The target was small ribosomal subunit protein uS15 from Dehalococcoides mccartyi.

Target sequence: MDKQEKSLIINEFKKSENDTGSTEVQVALLTARIHQLTTHMIANKHDFHTKRSLLTLVGRRRRLLSYMRNNNGAGYQELIANLGLRK

Starting nanobody, numbered sequentially along its chain: EVQLVESGGGLVQPGGSLRLSCAASGFVFYIYDMSWVRQAPGKGLEWIGRIDTGDTIDYNPSLKSLVTISRDNSKNTLYLQMNSLRAEDTATYYCARGRIDDGAFAYWGQGTTVTVSS

Predicted structure:
């Protein structure tokens, strides 16, 4: 993920001007990276290093979302709607 | 700043086809669901469909045979292909970021007008 994309995500999901690490920002950054690795995996089906990384990121995002759901239900609902994670 | 700019509207004959485009900027396009909606003159908003980040599409069942939604993440562009157009398809067509089932979309384009008339 390039610097410009990271900055756009941080600026959109930050909870305050100096927030670069909130749960919302972390989930959004993971979502972008998961998409990039998924695209790479489609083109490179035998890259097992990337497959392991993808599974790790998906697990980390799931844990952050569970934390958020348990501690900020309204914020969780807004976040998953914004990122298209709830179907 | 989030921007959505629709284009490709115009006058088309009944039975004709038209392809609409929505150019997106100011956000990371590929991490968001995108939607098309339309508004006929004097009518309320009608949802056309949504495309998710994995290219799964959910269509309004009454429009499914008329439309095809696609996206090109490399061009930050959302598309709406419309076929077999009828006079009742005359409307302003909007692209929007997000899903309609959570209420109002936060970001909308200004729309592009399609007129279906002989």
């Amino acid at each position: 993920m390039d610097k410009q994309e990271k900055s756009l995500i941080i600026n959109e999901f930050k909870k305050s001007e100096n927030d670069t690490g909130s749960t919302e920002v972390q989930v959004a950054l993971l979502t972008a990276r998961i998409h990039q690795l998924t695209t790479h995996m489609i083109a490179n089906k035998h890259d097992f290093h990337t497959k392991r990384s993808l599974l790790t990121l998906v697990g980390r995002r799931r844990r952050l979302l569970s934390y958020m759901r348990n501690n900020n239900g309204a914020g969780y609902q807004e976040l998953i709607a914004n990122l298209g994670l709830r179907k | 700043e989030v921007q959505l700019v629709e284009s490709g509207g115009g006058l088309v004959q009944p039975g004709g086809s038209l392809r609409l485009s929505c150019a997106a900027s100011g956000f990371v396009f590929y991490i968001y669901d995108m939607s098309w909606v339309r508004q006929a003159p004097g009518k309320g908003l009608e949802w056309i469909g949504r495309i998710d980040t994995g290219d799964t599409i959910d269509y309004n069942p009454s429009l499914k045979s008329l439309v095809t939604i696609s996206r090109d993440n490399s061009k930050n562009t959302l598309y709406l292909q419309m076929n077999s157009l009828r006079a009742e398809d005359t409307a302003t067509y909007y692209c929007a970021r997000g899903r309609i089932d959570d209420g109002a979309f936060a970001y909308w384009g200004q729309g592009t007008t399609v007129t279906v008339s002989s």

Every structure and every effect on binding described here was predicted by computation, not measured.

The first variant, I31→Y in the binder's CDR1 loop and D102→A in CDR3, was predicted to weaken binding greatly. Binder I31 had nestled among target I9, T31, A32 and L83, while binder D102 only grazed target A81. The variant could not be placed reliably on the target. Tyrosine may have been too bulky for that largely nonpolar patch, though neither edit was tested alone.

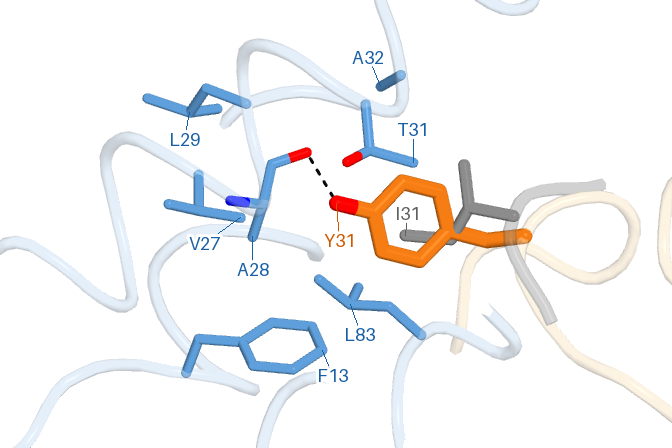
I31→Y near target T31, A32 and L83, with the old side chain gray, the new one orange and target residues blue. In every panel, a dashed line is a polar contact in that particular model; a bond that most other predictions lack is treated as absent in the text.

G26→E in CDR1 and D101→G in CDR3 were together predicted to strengthen binding. Binder position 26 brushed target L8 before and after, and position 101 had no lasting partner in either form, so these contacts did not explain the gain. Binder R99 even stopped resting against target R86. Both edits were carried forward.

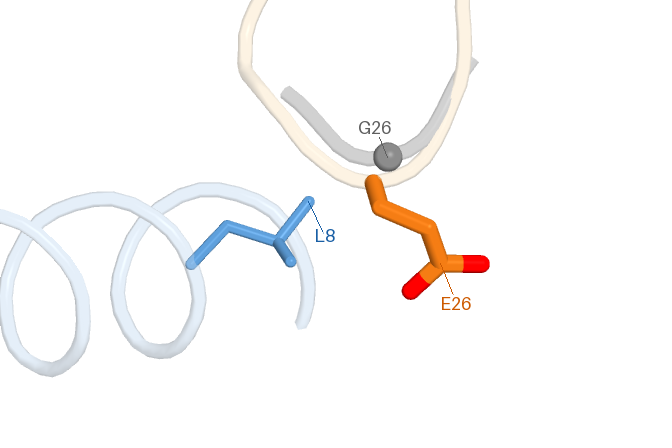
G26→E beside target L8.

Pairing D33→Q in CDR1 with T53→Q in CDR2 left predicted binding about unchanged. The old residues had only skimmed the target. Binder Q33 now hydrogen-bonded to the backbone of target A81 and N82 and lay against G84, while binder Q53 met target T31. Binder Y32, however, lost its hydrogen bond to target E12, which may have offset the additions. Neither edit was kept.

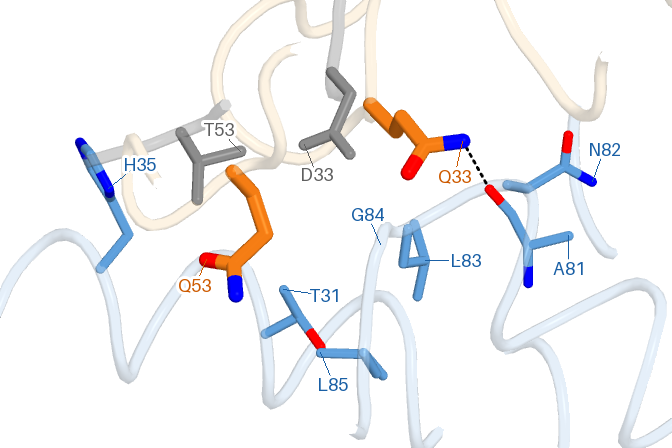
D33→Q and T53→Q with target T31, H35, A81, N82 and G84.

Predicted binding weakened sharply with Y30→T and D102→F. Binder Y30, in CDR1, had hydrogen-bonded to target E5 and Q36 and lain against A32 and H35. In the best design so far, binder D102 also formed a salt bridge with target R86. No dependable complex emerged. Threonine probably lacked tyrosine's reach, and phenylalanine has no charge for a salt bridge, so either edit could have contributed.

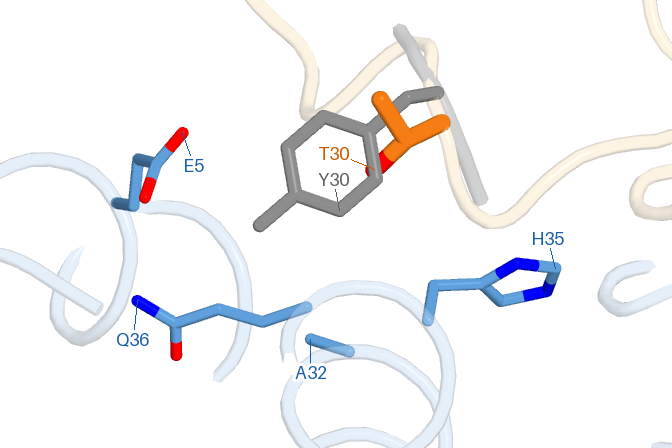
Y30→T among target E5, A32, H35 and Q36.

Two CDR1 edits, Y30→S and Y32→H, were predicted to weaken binding severely. Besides the contacts of Y30, these put at stake the hydrogen bond from binder Y32 to target E12 and its packing against target F13, N82 and L83. The variant's placement was uncertain, but shrinking both tyrosines plausibly removed much of the surface that held the loop against the target's helices.

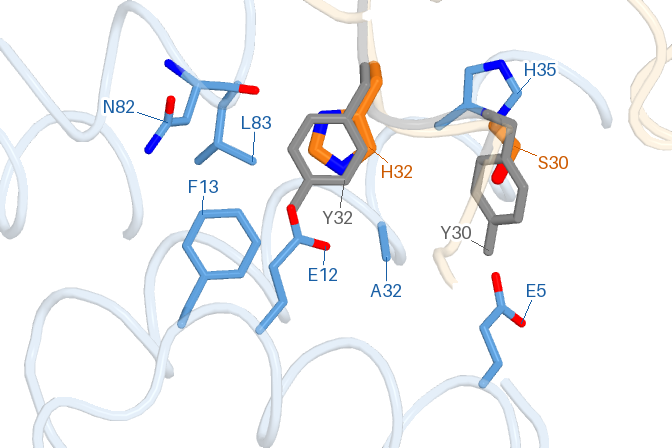
Y30→S and Y32→H with target E5, E12, F13, H35 and N82.

The next variant combined the reversal E26→G with A104→E in CDR3 and was predicted to weaken binding. Binder position 26 still grazed target L8, and position 104 still leaned on target A81, leaving the loss unexplained by contacts. A new negative charge near target E78 might have been unwelcome, or binder E26 might have helped indirectly.

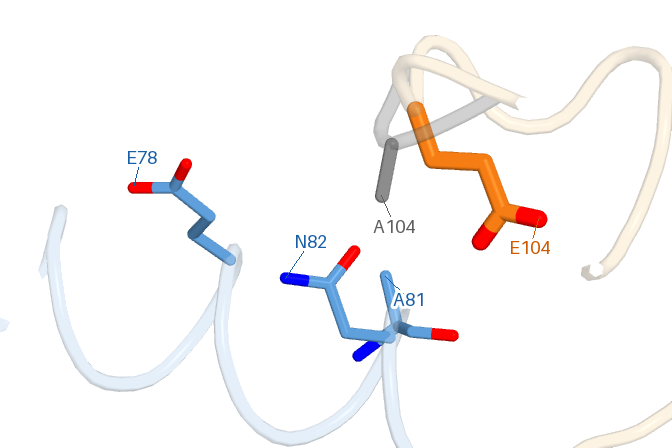
A104→E near target E78, A81 and N82.

With one edit in each loop, Y32→F, G54→D and I100→Y, binding was predicted to strengthen. Binder F32 gave up the hydrogen bond to target E12 but stayed against F13, N82 and L83, suggesting that the ring mattered more than the hydroxyl. Binder positions 54 and 100 had no persistent contacts before or after, so the source of the gain was unclear. All three edits entered the best design so far.

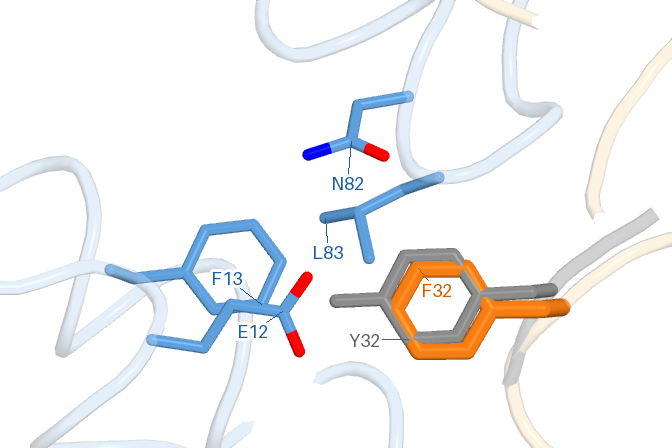
Y32→F with target E12, F13, N82 and L83.

T56→S in CDR2 and R99→A in CDR3 were predicted to weaken binding. Neither threonine nor serine at binder position 56 engaged the target steadily, and position 99 merely exchanged a glancing contact with target R86 for one with A81. Such small differences did not account for the result.

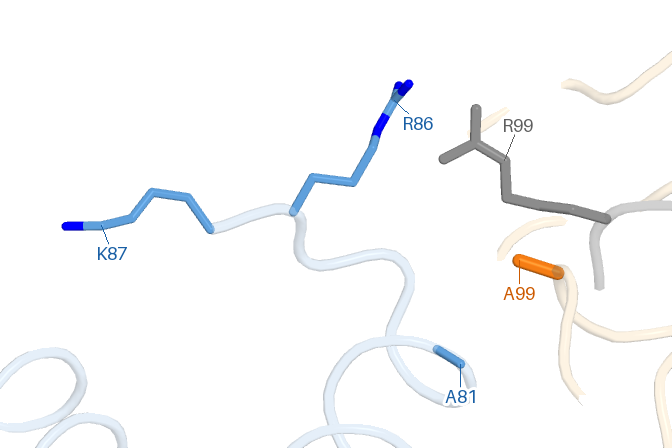
R99→A near target A81, R86 and K87.

For Y30→R, R97→Y and R99→N, the prediction was much weaker binding. Binder R97, in CDR3, had formed a salt bridge with target E12, which neutral tyrosine could not reproduce. Arginine at position 30 could still donate hydrogen bonds but lacked the ring that had lain on target A32 and H35. With no trustworthy structure for the variant, these two losses were only likelier causes than the change at lightly engaged R99.

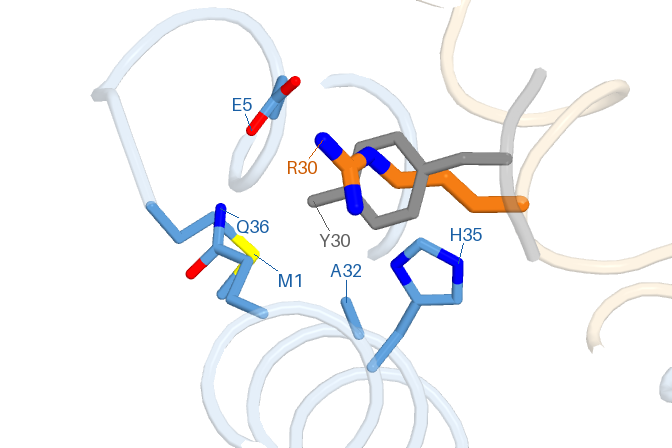
Y30→R, with the variant laid onto the earlier design's pose, near target E5, A32, H35 and Q36.

A variant carrying E26→G, D33→I and A104→G was predicted to weaken binding. Where binder D33 had only skimmed target G84, I33 packed against it and made a backbone hydrogen bond with target N82. The binder shifted, bringing its Y100 to target F13 and E24 and its F32 to target E12. In exchange, Y30 lost packing against target E5 and Q36, and F32 against target N82. Contacts at positions 26 and 104 were unchanged. Loosening Y30 may have outweighed the gains, although both variants that removed E26 had now fared worse.

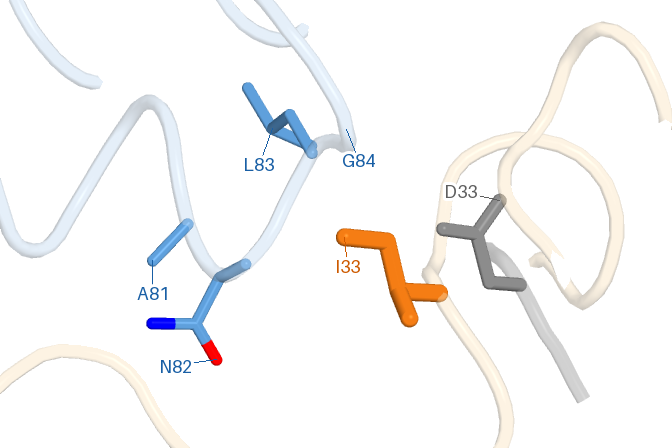
D33→I beside target A81, N82, L83 and G84.

Binding was predicted to weaken greatly under the CDR3 edits R97→H and D102→K. Histidine is shorter than arginine and mostly uncharged, so it probably could not sustain the salt bridge to target E12. Binder D102 had only brushed target A81, but reversing its charge could also have mattered. No bound arrangement was reliable enough to inspect.

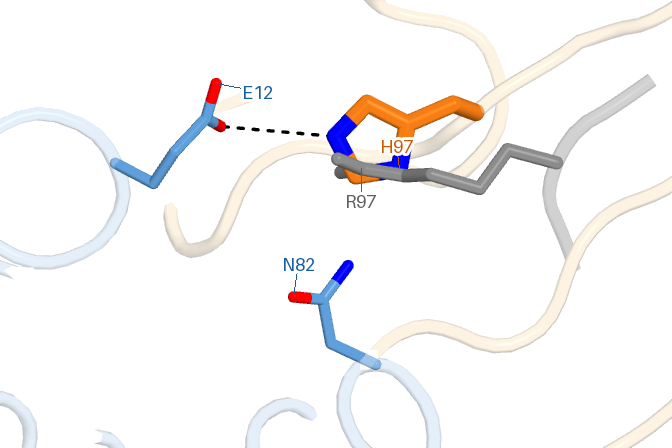
R97→H with target E12 and N82.

I31→P together with R99→E gave far weaker predicted binding. Proline removed the branched side chain that had fitted among target I9, T31, A32 and L83, and its constrained backbone may have distorted CDR1. The other edit reversed a charge at the edge of the interface, by target R86. The variant had no convincing placement, and the two effects could not be separated.

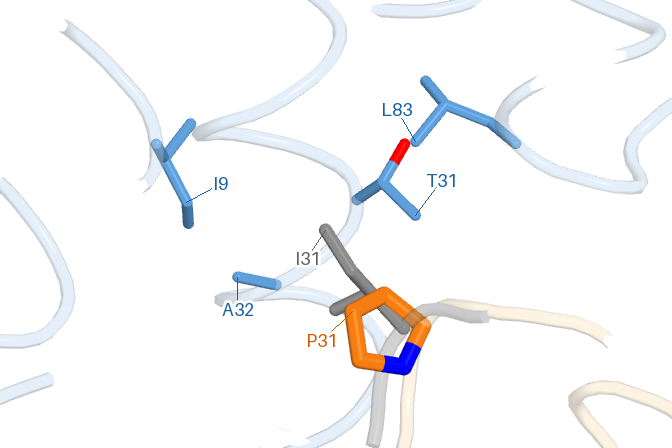
I31→P, with the variant laid onto the earlier design's pose, among target I9, T31, A32 and L83.

The combination of V28→R, Y30→L and D102→V was predicted to weaken binding severely. Binder V28, in CDR1, had sat against target E5, L8 and I9, a partly nonpolar surface that may have suited a long, charged arginine poorly. Leucine at position 30 had no hydroxyl for target E5 and Q36, whereas D102 had little contact to lose. How this variant would sit remained unresolved.

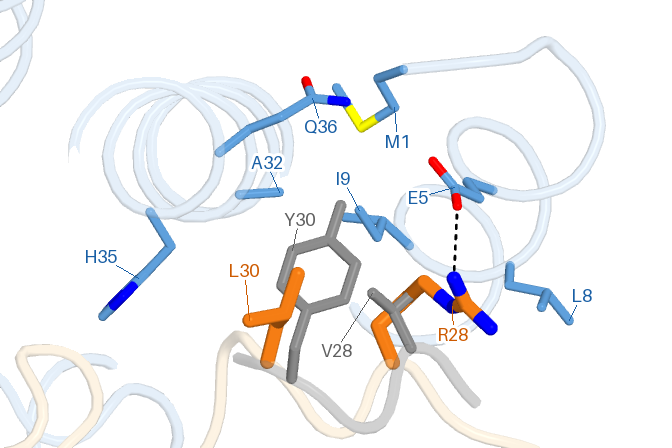
V28→R and Y30→L with target E5, L8, I9, H35 and Q36.

When V28→T accompanied Y30→L, predicted binding again weakened greatly. Threonine is close to valine in shape, though more polar, and binder D102 was untouched, yet there was still no dependable complex. That pointed toward the shared loss of Y30 and its hydrogen bonds, without ruling out a cost for placing a hydroxyl by target L8 and I9.

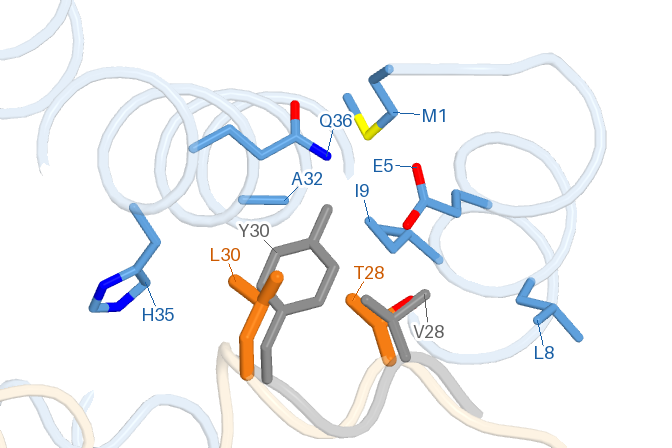
V28→T and Y30→L with target E5, L8, I9, H35 and Q36.

D33→A in CDR1 and D58→Y in CDR2 were predicted to strengthen binding. Binder A33 traded a faint contact with target G84 for a backbone-to-backbone hydrogen bond with N82, and Y58 just reached target K87, where D58 had no steady partner. The binder shifted: F32 met target E12, D52 met target G84, and T53 hydrogen-bonded to the backbone of target L83. Packing was lost between Y30 and target Q36 and between F32 and target L83. Glutamine, isoleucine and alanine at position 33 had all allowed the same backbone bond, with different outcomes, so that bond alone did not ensure a gain. A small neutral residue may have let the binder settle more comfortably, but Y58 could have contributed too. Both edits were kept.

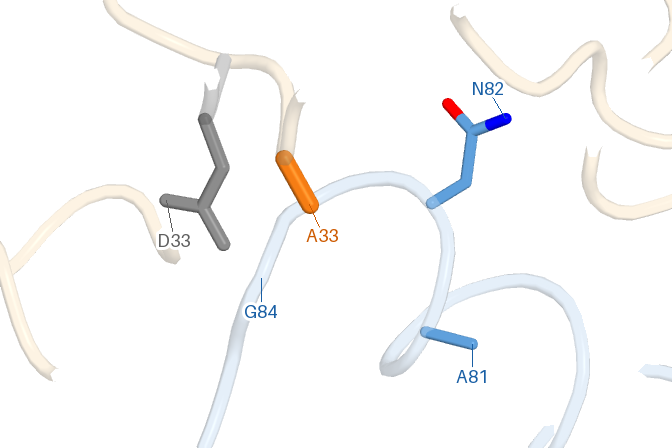
D33→A beside target A81, N82 and G84.

Introducing Y58→F, Y100→R and G101→E was predicted to weaken binding. In the best design so far, binder Y100 by now lay among target F13, M68, G75, E78 and L79 and hydrogen-bonded to E24, while the backbone of binder G101 bonded to target E78. None of the new residues held a steady contact, and binder D102 lost its own backbone bond to E78. Arginine probably suited the largely nonpolar pocket poorly, and glutamate may have been repelled by E78. New contacts from binder R99 to target A81 and L85 apparently did not compensate.

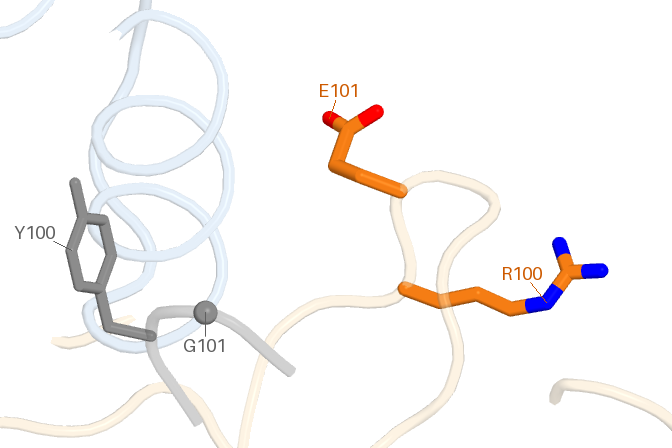
Y100→R and G101→E, with the old binder laid onto the new pose and no target residue close enough to draw.

Predicted binding strengthened with A104→G and F105→L, neighbors in CDR3. Neither position touched the target consistently before or after. A backbone hydrogen bond to target N82 passed from binder G98 to R99, and binder F32 ceased packing on N82. The smaller residues may have let the loop adjust, but the contacts offered no direct explanation. Both edits were carried forward.

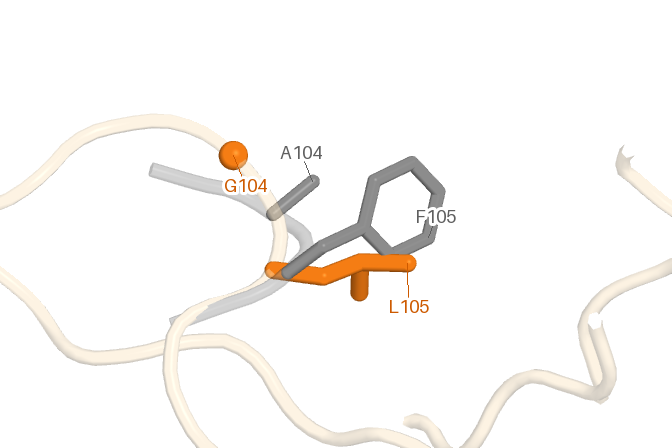
A104→G and F105→L, with no target residue close enough to draw.

Y30→L paired with G101→Y was predicted to weaken binding greatly. Binder L30 retained only the contact with target H35, losing the hydrogen bonds to E5 and Q36 and the packing on E5 and A32. Binder Y101 gave up glycine's backbone bond to target E78, instead bonding to the backbone of target F13 and lying along F13, K14 and K15. Binder Y100 also gained a bond to the backbone of target G75. These additions seemingly could not repay the losses, in keeping with every other variant that replaced Y30.

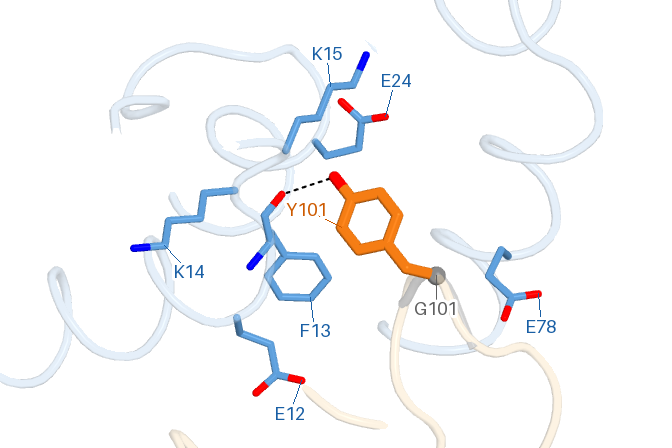
G101→Y near target F13, K14, K15 and E78.

The best design overall carried G26→E, Y32→F, D33→A, G54→D, D58→Y, I100→Y, D101→G, A104→G and F105→L. Together these were predicted to strengthen binding greatly over the starting nanobody, and the interface was modelled with confidence.

Final sequence: EVQLVESGGGLVQPGGSLRLSCAASEFVFYIFAMSWVRQAPGKGLEWIGRIDTDDTIYYNPSLKSLVTISRDNSKNTLYLQMNSLRAEDTATYYCARGRYGDGGLAYWGQGTTVTVSS

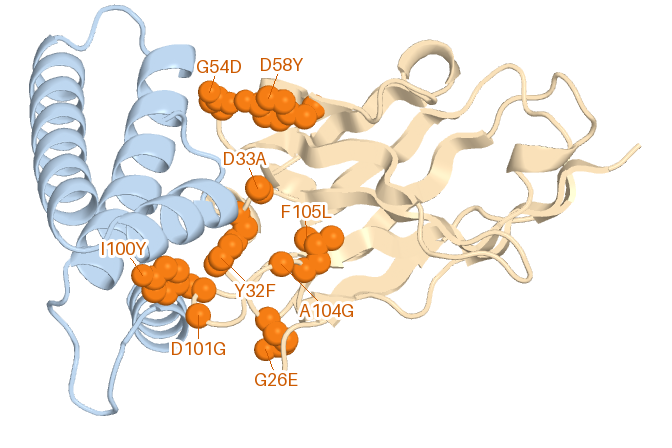
The whole final complex, with the target pale blue, the binder pale orange and side chains that differ from the start as orange spheres.

The predictions favored a binder whose CDR1 laid nonpolar and aromatic side chains on the target's helices: a compact V28 against target L8 and I9, a branched I31 among target I9, T31, A32 and L83, and a phenyl ring at position 32 against target F13. Tyrosine at position 30 had the most consistent support, supplying both packing and hydrogen bonds to target E5 and Q36. A small, neutral A33 accompanied backbone pairing with target N82.

In CDR3, the favored features were a positive R97 opposite target E12, a tyrosine at position 100 that filled the pocket by target F13, M68 and L79 while bonding to E24, and glycine at 101, where the backbone of binder residues 101 to 103 bonded to target E78. CDR2 added polar contacts, with T53 bonding to the backbone of target L83 and G84, and D54 and T56 engaging target R86.

The predictions argued against replacing binder Y30 or R97, putting tyrosine or proline at 31, making 28 polar, or placing charges at 100 and 101. They also leaned toward keeping binder E26 and R99, for reasons the contacts did not reveal. Because every variant combined edits, each of these preferences remained an inference, but the pattern favored preserving the CDR1 anchors and the salt bridge to target E12 over adding contacts at their expense.